Interviewer: Which surface of the target does the binder cover?

Designer: The target is an ASCH domain-containing protein from the Terrabacteria group. The binder, a 66-residue minibinder, lays its N-terminal loop in a partly aromatic pocket and its helices against acidic patches nearby. All structures and binding effects here are predictions, and nothing is measured.

Interviewer: The target sequence is: MNINVENYWKKFIKENKLNEKIIYTEHFYFGNTEEMANDLGKLVLNGTKKATSSLLKQYEIENENIPKVDQYSIVTDFKGNPKCIIKTTNVRFIKYKDMTFDICKLEGEDDNLESWKNKHYTFFKRIADENNFVFNEDLVIVFEEFKLVYK

The starting binder is: FGFRLPASERKVPDMPAEQVKDPSLRRELESLQAEIEQMRQAGEGYPIEARRSLLQRARAFLAALQ

The predicted pose of the binder on its target:
Amino acid sequence: MNINVENYWKKFIKENKLNEKIIYTEHFYFGNTEEMANDLGKLVLNGTKKATSSLLKQYEIENENIPKVDQYSIVTDFKGNPKCIIKTTNVRFIKYKDMTFDICKLEGEDDNLESWKNKHYTFFKRIADENNFVFNEDLVIVFEEFKLVYK
Amino acid sequence: FGFRLPASERKVPDMPAEQVKDPSLRRELESLQAEIEQMRQAGEGYPIEARRSLLQRARAFLAALQ
């Protein structure tokens, strides 16, 4: 349990006069380095980042549930300090090779599809190596769209 | 870049020791928490083979709790 995240959630509930039975599903940071986590979190805070891409295979390996529409998540910095709350608005399954800029631009991280593919190849290849599977372009992305609901 | 951190990296660091009743599993929790913190601080300098092994240990730990 991250007590700072728990207190942040309670503050959100109280300040917005929401039903106290509403829960958040997870807290997390984006990316895999301190710089990425803090930079990508700032993009959420400024309204630029409205989506995120993950490998379905990793959810399967971790035995984790994929995100569902209407779930709340708390975005932290790399050190676990809460920065904002997001609510999932859409979840799509898209093969890496089928990604288009009209879709991936919602992540707010890249100016064109080639940039997105290069950065995500590097990121997903690392994940595949860490988990003993082969990255290929047919792997399915879980594309999660969300809206900022508290900062 | 998205993935909500692997359960092994997300759940294990924040797990309270009192949540783990078995003493041997509690000791493994403490070991995992220390090594995951070291991995996070090292970043890309943490060897991929060691990261792979650590993730497998963390997954086995979470499975043993279920």

Each step alters the parent sequence, the best design so far. What does Y46E+R52Q do?

Designer: It is less likely to bind, by the model, and has no reliable placement. Binder Y46 only grazes target R126, but R52, on helix 3, hydrogen-bonds to target D129 and N132 and rests against E130. Removing a positive charge and adding a negative one may suit this acidic patch poorly.

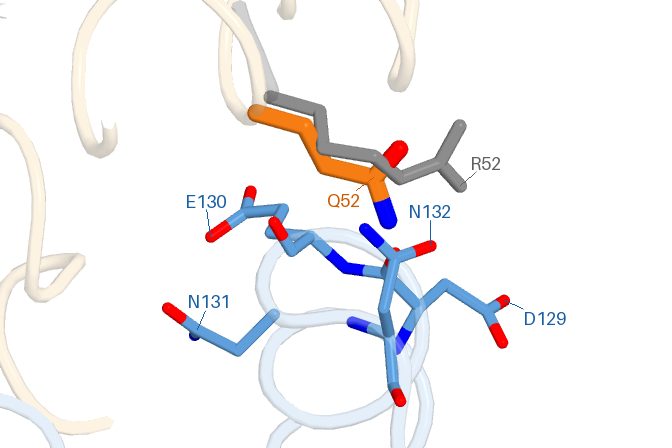
R52Q overlaid on the earlier pose near target D129, E130 and N132, with the old side chain gray, the new orange and target residues blue. Each close-up shows one of several predicted models, with close polar atoms joined by dashes; the discussion ignores those that don't recur across predictions.

Interviewer: What about D14N+I48P+Q56D?

Designer: Binding becomes much less likely, and the model cannot settle on a pose. In the parent sequence, D14 hydrogen-bonds to target H27, I48 lies against target D129 and E130, and Q56 brushes target N132. Proline could distort helix 3, though its effect isn't isolated.

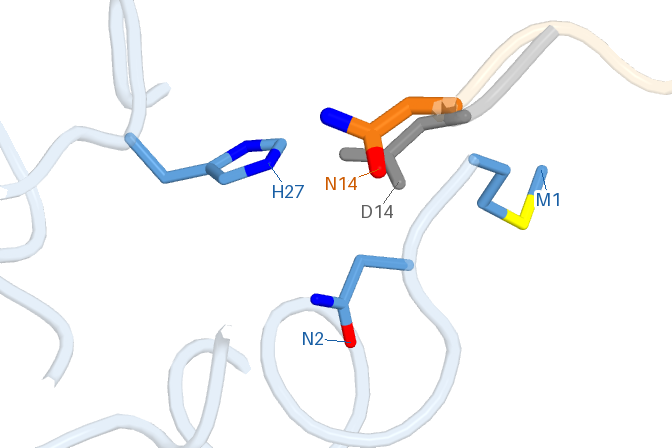
D14N overlaid on the earlier pose, with target M1, N2 and H27.

Interviewer: And G2H+A7N?

Designer: This is far less likely to bind, with no dependable pose. The backbone of binder G2 hydrogen-bonds to target T52, S53 and S54, while A7 sits against target E64. Larger side chains may not fit either spot.

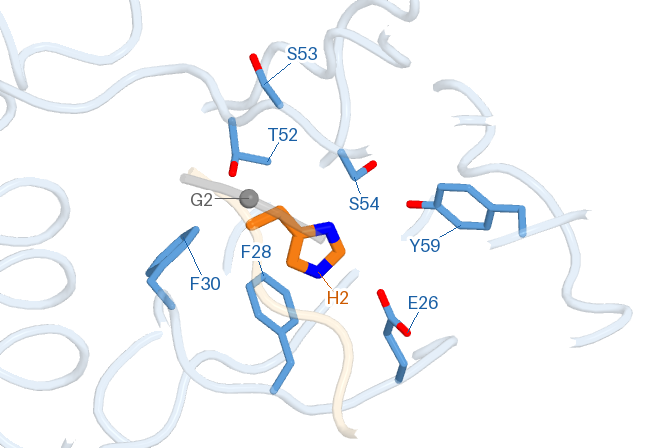
G2H, with target F30, T52, S53 and S54.

Interviewer: What happens with F3E+R4K?

Designer: The model rates it more likely to bind, so it becomes the parent sequence. In the binder's loop, F3 lay against target Q58 and Y59; E3 instead touches target S54 and F123 and pairs backbones with G31. K4 keeps arginine's contact with target F28 and salt bridge to E144, but drops the hydrogen bond to S73. The loop may simply seat better.

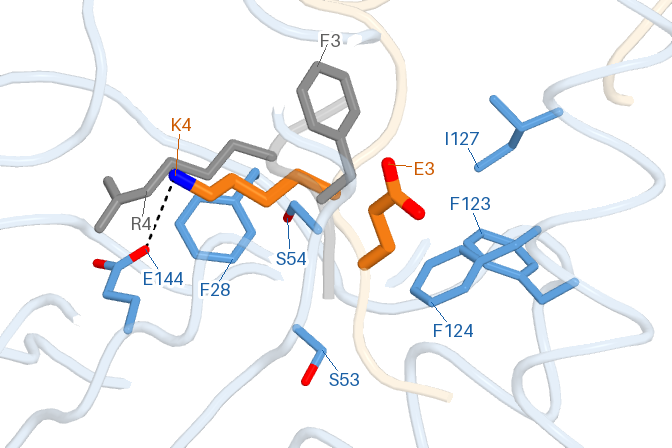
F3E+R4K, with target F28, S54, F123 and E144.

Interviewer: How does Q33K+E44D fare?

Designer: It too is more likely to bind, by the model, and is carried forward. Neither position, in helix 2 or the following loop, touches the target steadily before or after. Binder D14 gains a hydrogen bond to target M1, and L55 meets target E130, but the contacts offer no direct explanation.

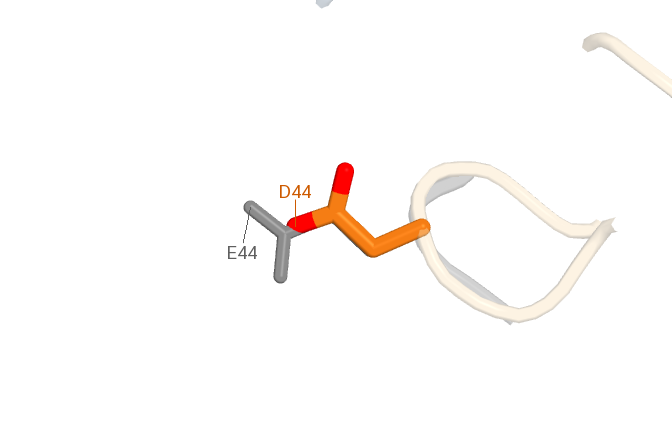
E44D, with no target residue close enough to draw.

Interviewer: Then E3Y+R10Y?

Designer: Predicted binding is much less likely, and the pose is uncertain. In this parent sequence, E3 hydrogen-bonds to target T52, S53 and H120, and R10, on helix 1, forms salt bridges with target E26 and E64. Tyrosine cannot supply those bridges and may crowd the pocket.

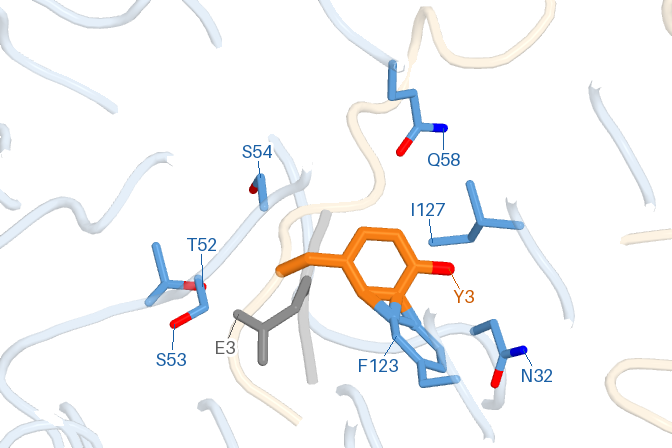
E3Y, with target T52, S53 and F123.

Interviewer: What does L5I+R52H do?

Designer: It leaves the binder far less likely to bind, without a trustworthy placement. Binder L5 rests against target Y29 and N32, where isoleucine's earlier branching could fit awkwardly. Histidine, shorter than arginine and mostly neutral, may also serve poorly beside target D129 and E130.

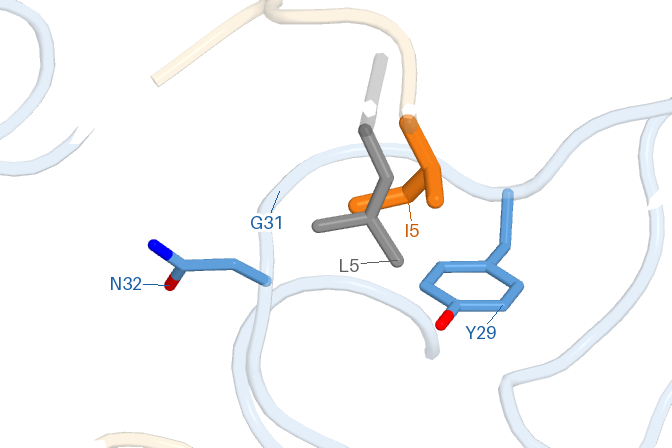
L5I, with target Y29, G31 and N32.

Interviewer: And R52Q+R59Q?

Designer: Much less likely to bind, by the model. Binder Q52 keeps the hydrogen bonds to target D129 and N132, and Q59 keeps the one to target N131. However, the salt bridge to target E62 goes, as does contact with I61. That suggests helix 3 needs positive charge or reach as well as hydrogen bonds.

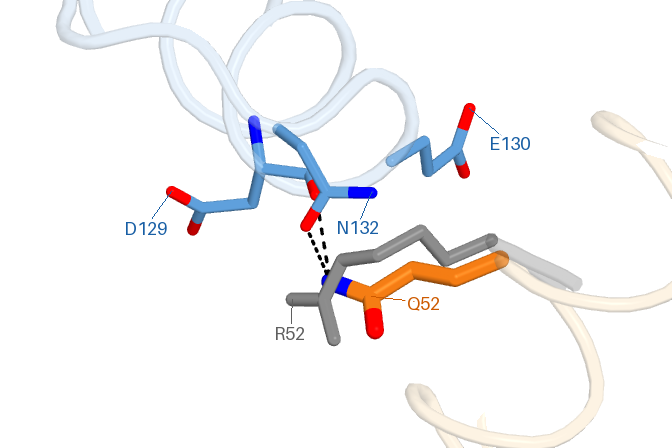
R52Q, with target D129, E130 and N132.

Interviewer: What of F1N+E30I+A63K?

Designer: The model finds it less likely to bind. Binder F1 touches target M36 and F123, whereas the smaller, polar N1 keeps only M36. Positions 30 and 63 make no steady contact either way. Binder D14 also loses its hydrogen bond to target M1, so the cause is unclear.

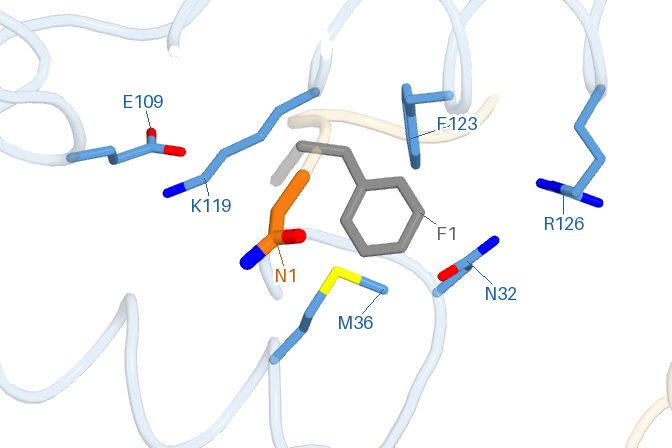
F1N, with target M36, K119 and F123.

Interviewer: How about D14L+I48H?

Designer: Binding is far less likely, and no convincing pose emerges. Binder D14 hydrogen-bonds to target M1, N2 and H27, and leucine's side chain cannot form such bonds. Histidine also puts a polar ring where I48 lies against target D129 and E130. Either could be responsible.

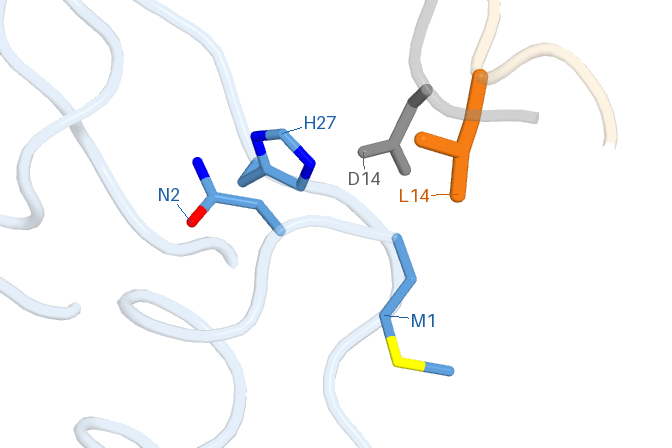
D14L overlaid on the earlier pose, with target M1, N2 and H27.

Interviewer: And F1T+G2A?

Designer: By the model, this pair is much less likely to bind. Binder T1 trades target M36 and F123 for K119 and H120. A2 presses against target F30, which glycine only skimmed. Even a methyl group may displace the loop, although G2A isn't tested alone.

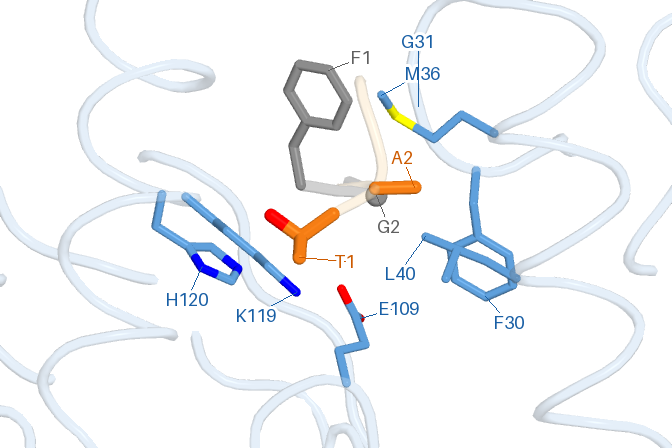
F1T+G2A, with target F30, M36, K119 and H120.

Interviewer: What happens with P16M+R40F?

Designer: It comes out far less likely to bind. Binder R40, on helix 2, lies against target F78 and hydrogen-bonds to its backbone; phenylalanine cannot make that bond and only grazes target Y29 and F78. M16 loses proline's faint contact with target M1 and may loosen its loop.

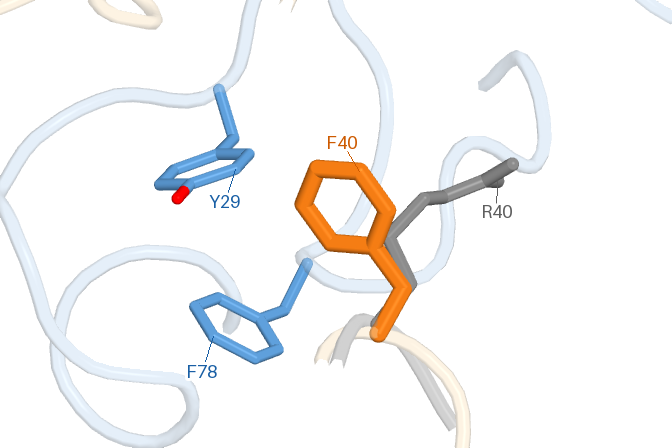
R40F, with the old binder overlaid on the new pose, near target Y29 and F78.

Interviewer: What about F1N+E9L+M15I?

Designer: This is more likely to bind, by the model, and becomes the parent sequence. Binder N1 leaves target M36 and F123 for K119. Position 9 makes no steady contact, and position 15 still just brushes target M1. Elsewhere, binder K11 gains a salt bridge to target E64, and D44 one to target R126. Those also appeared with F1T+G2A, so they cannot explain the gain alone. Since F1N has now both won and lost, its companions seem to matter.

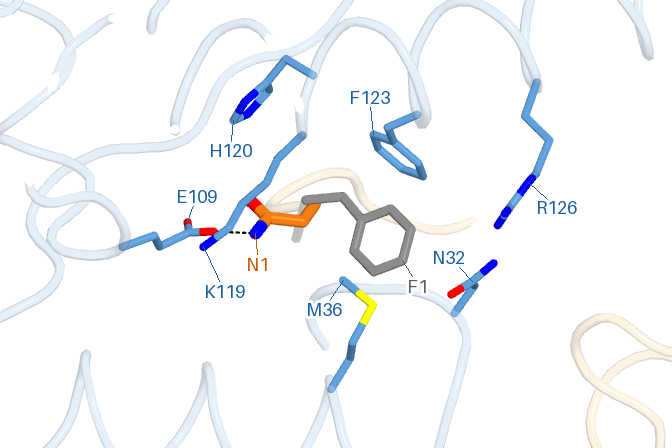
F1N, with target M36, K119 and F123.

Interviewer: And A17P+S24A?

Designer: It is about as likely to bind, so the parent sequence stays. Neither position holds the target before or after. Target E64 merely swaps its salt bridge from binder K11 to R10.

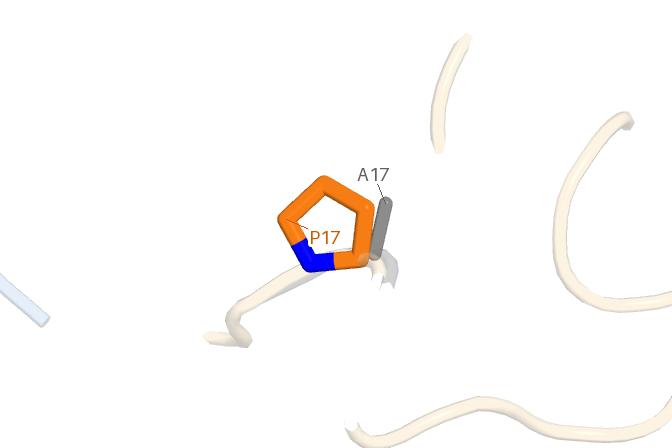
A17P, with no target residue close enough to draw.

Interviewer: How does M39L+A58S fare?

Designer: The predicted chance of binding is essentially unchanged, and neither replacement is kept. These positions, in helices 2 and 3, have no steady target contact with either side chain, which may explain their tolerance.

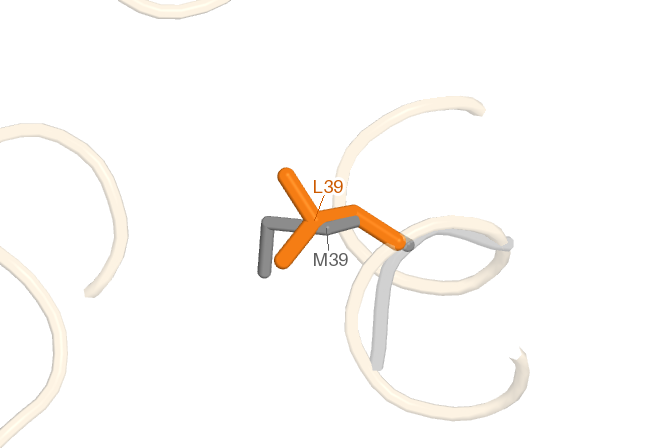
M39L, with no target residue close enough to draw.

Interviewer: Then K4R+P6S+R40E?

Designer: The model makes it much less likely to bind. Binder R4 exchanges lysine's salt bridge with target E26 for one with E144 and regains the hydrogen bond to S73. S6, like proline, hardly touches the target. E40 loses arginine's hydrogen bonds to target Y29 and F78, a plausible cost given R40F.

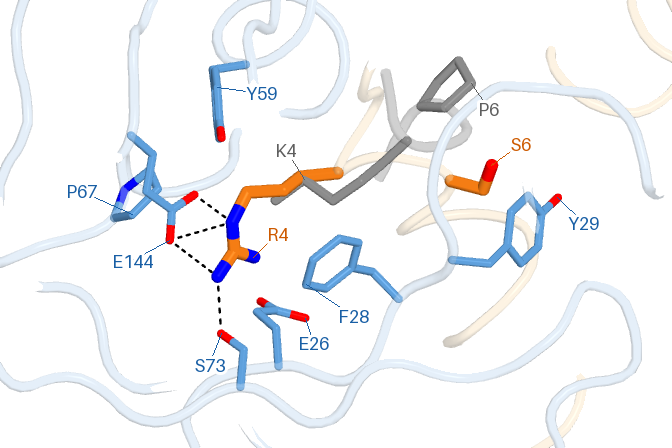
K4R+P6S, with target E26, F28, S73 and E144.

Interviewer: What does N1A+R10K do?

Designer: Binding is again far less likely, by the model. Binder A1 leaves target K119 for F123, with backbone hydrogen bonds to E109 and H120. K10 retains the salt bridge to target E26 but loses contact with F28, and R40 loses its hydrogen bonds. Arginine's flat tip may suit that aromatic neighbor better than lysine does.

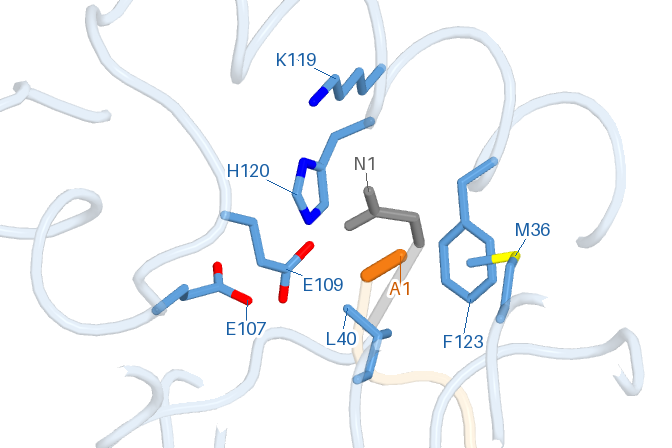
N1A, with target E109, K119, H120 and F123.

Interviewer: And E3R+K4R?

Designer: That is much less likely to bind. Binder R3 gives up target G31, F123 and I127 and takes over lysine's place at E26 and F28. R4 moves toward target Y29 and E130, near the like-charged R126. The loop appears to shift register, and its new salt bridges evidently don't compensate.

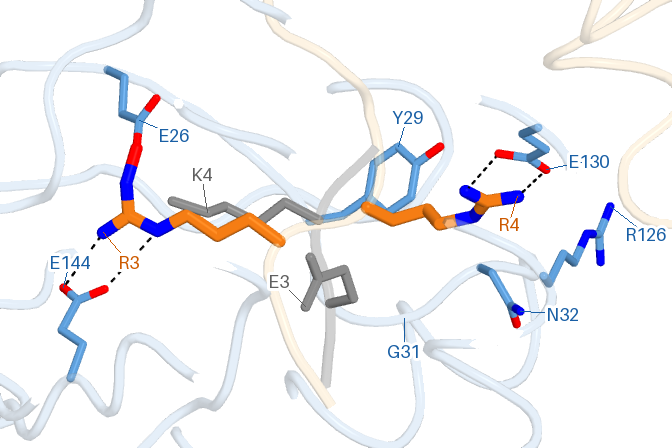
E3R+K4R, with target E26, Y29, R126 and E130.

Interviewer: What about N1V+K4P?

Designer: The model judges it far less likely to bind. Binder V1 nestles among target L40, H120 and F123 and adds backbone hydrogen bonds. But P4 abandons target E26 and F28 for Y29, G31 and N32, while binder E3 loses target G31 and approaches the like-charged E26. A fuller pocket may not repay a displaced loop.

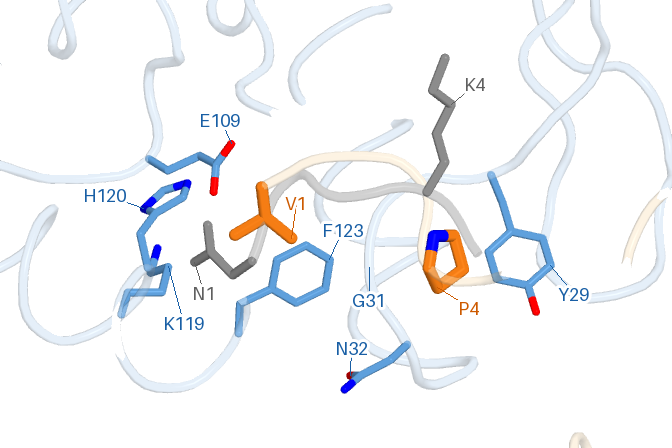
N1V+K4P, with target Y29, G31, H120 and F123.

Interviewer: Which design is best overall?

Designer: The one carrying F1N+F3E+R4K+E9L+M15I+Q33K+E44D. By the model, it is far more likely to bind than the start, with a confidently predicted interface.

Its sequence is: NGEKLPASLRKVPDIPAEQVKDPSLRRELESLKAEIEQMRQAGDGYPIEARRSLLQRARAFLAALQ

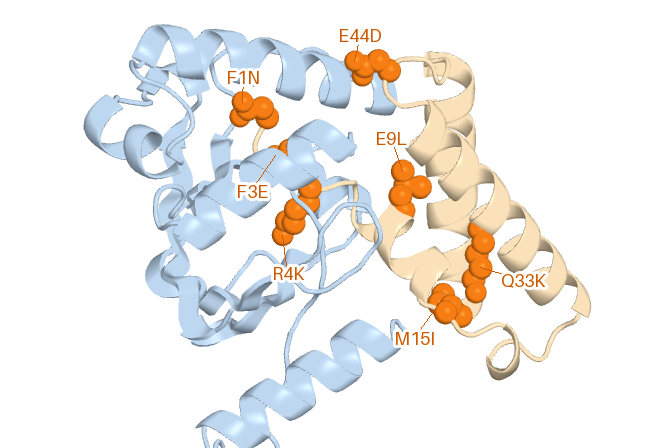
The final complex, with the target pale blue, the binder pale orange and side chains that differ from the start as orange spheres.

Interviewer: What does this target want from a binder?

Designer: Replacements came in groups, so single preferences are inferences. In the binder's opening loop, the predictions favor tiny G2 beside target T52, E3 pairing backbones with target G31, positive K4 at target E26 and F28, and hydrophobic L5 against target Y29. Position 1 need not be aromatic.

On the helices, they favor positive R10 and K11 facing target E26 and E64, hydrogen-bonding D14 at target H27, and R40 reaching target Y29 and F78. Helix 3 offers nonpolar I48 and L55, plus arginines 51, 52 and 59, to the surface around target D129, E130 and E62.

They disfavor enlarging position 2, shifting the loop's register, putting proline at 4 or 48, and removing those arginines. Extra contacts alone do not make predicted binding more likely.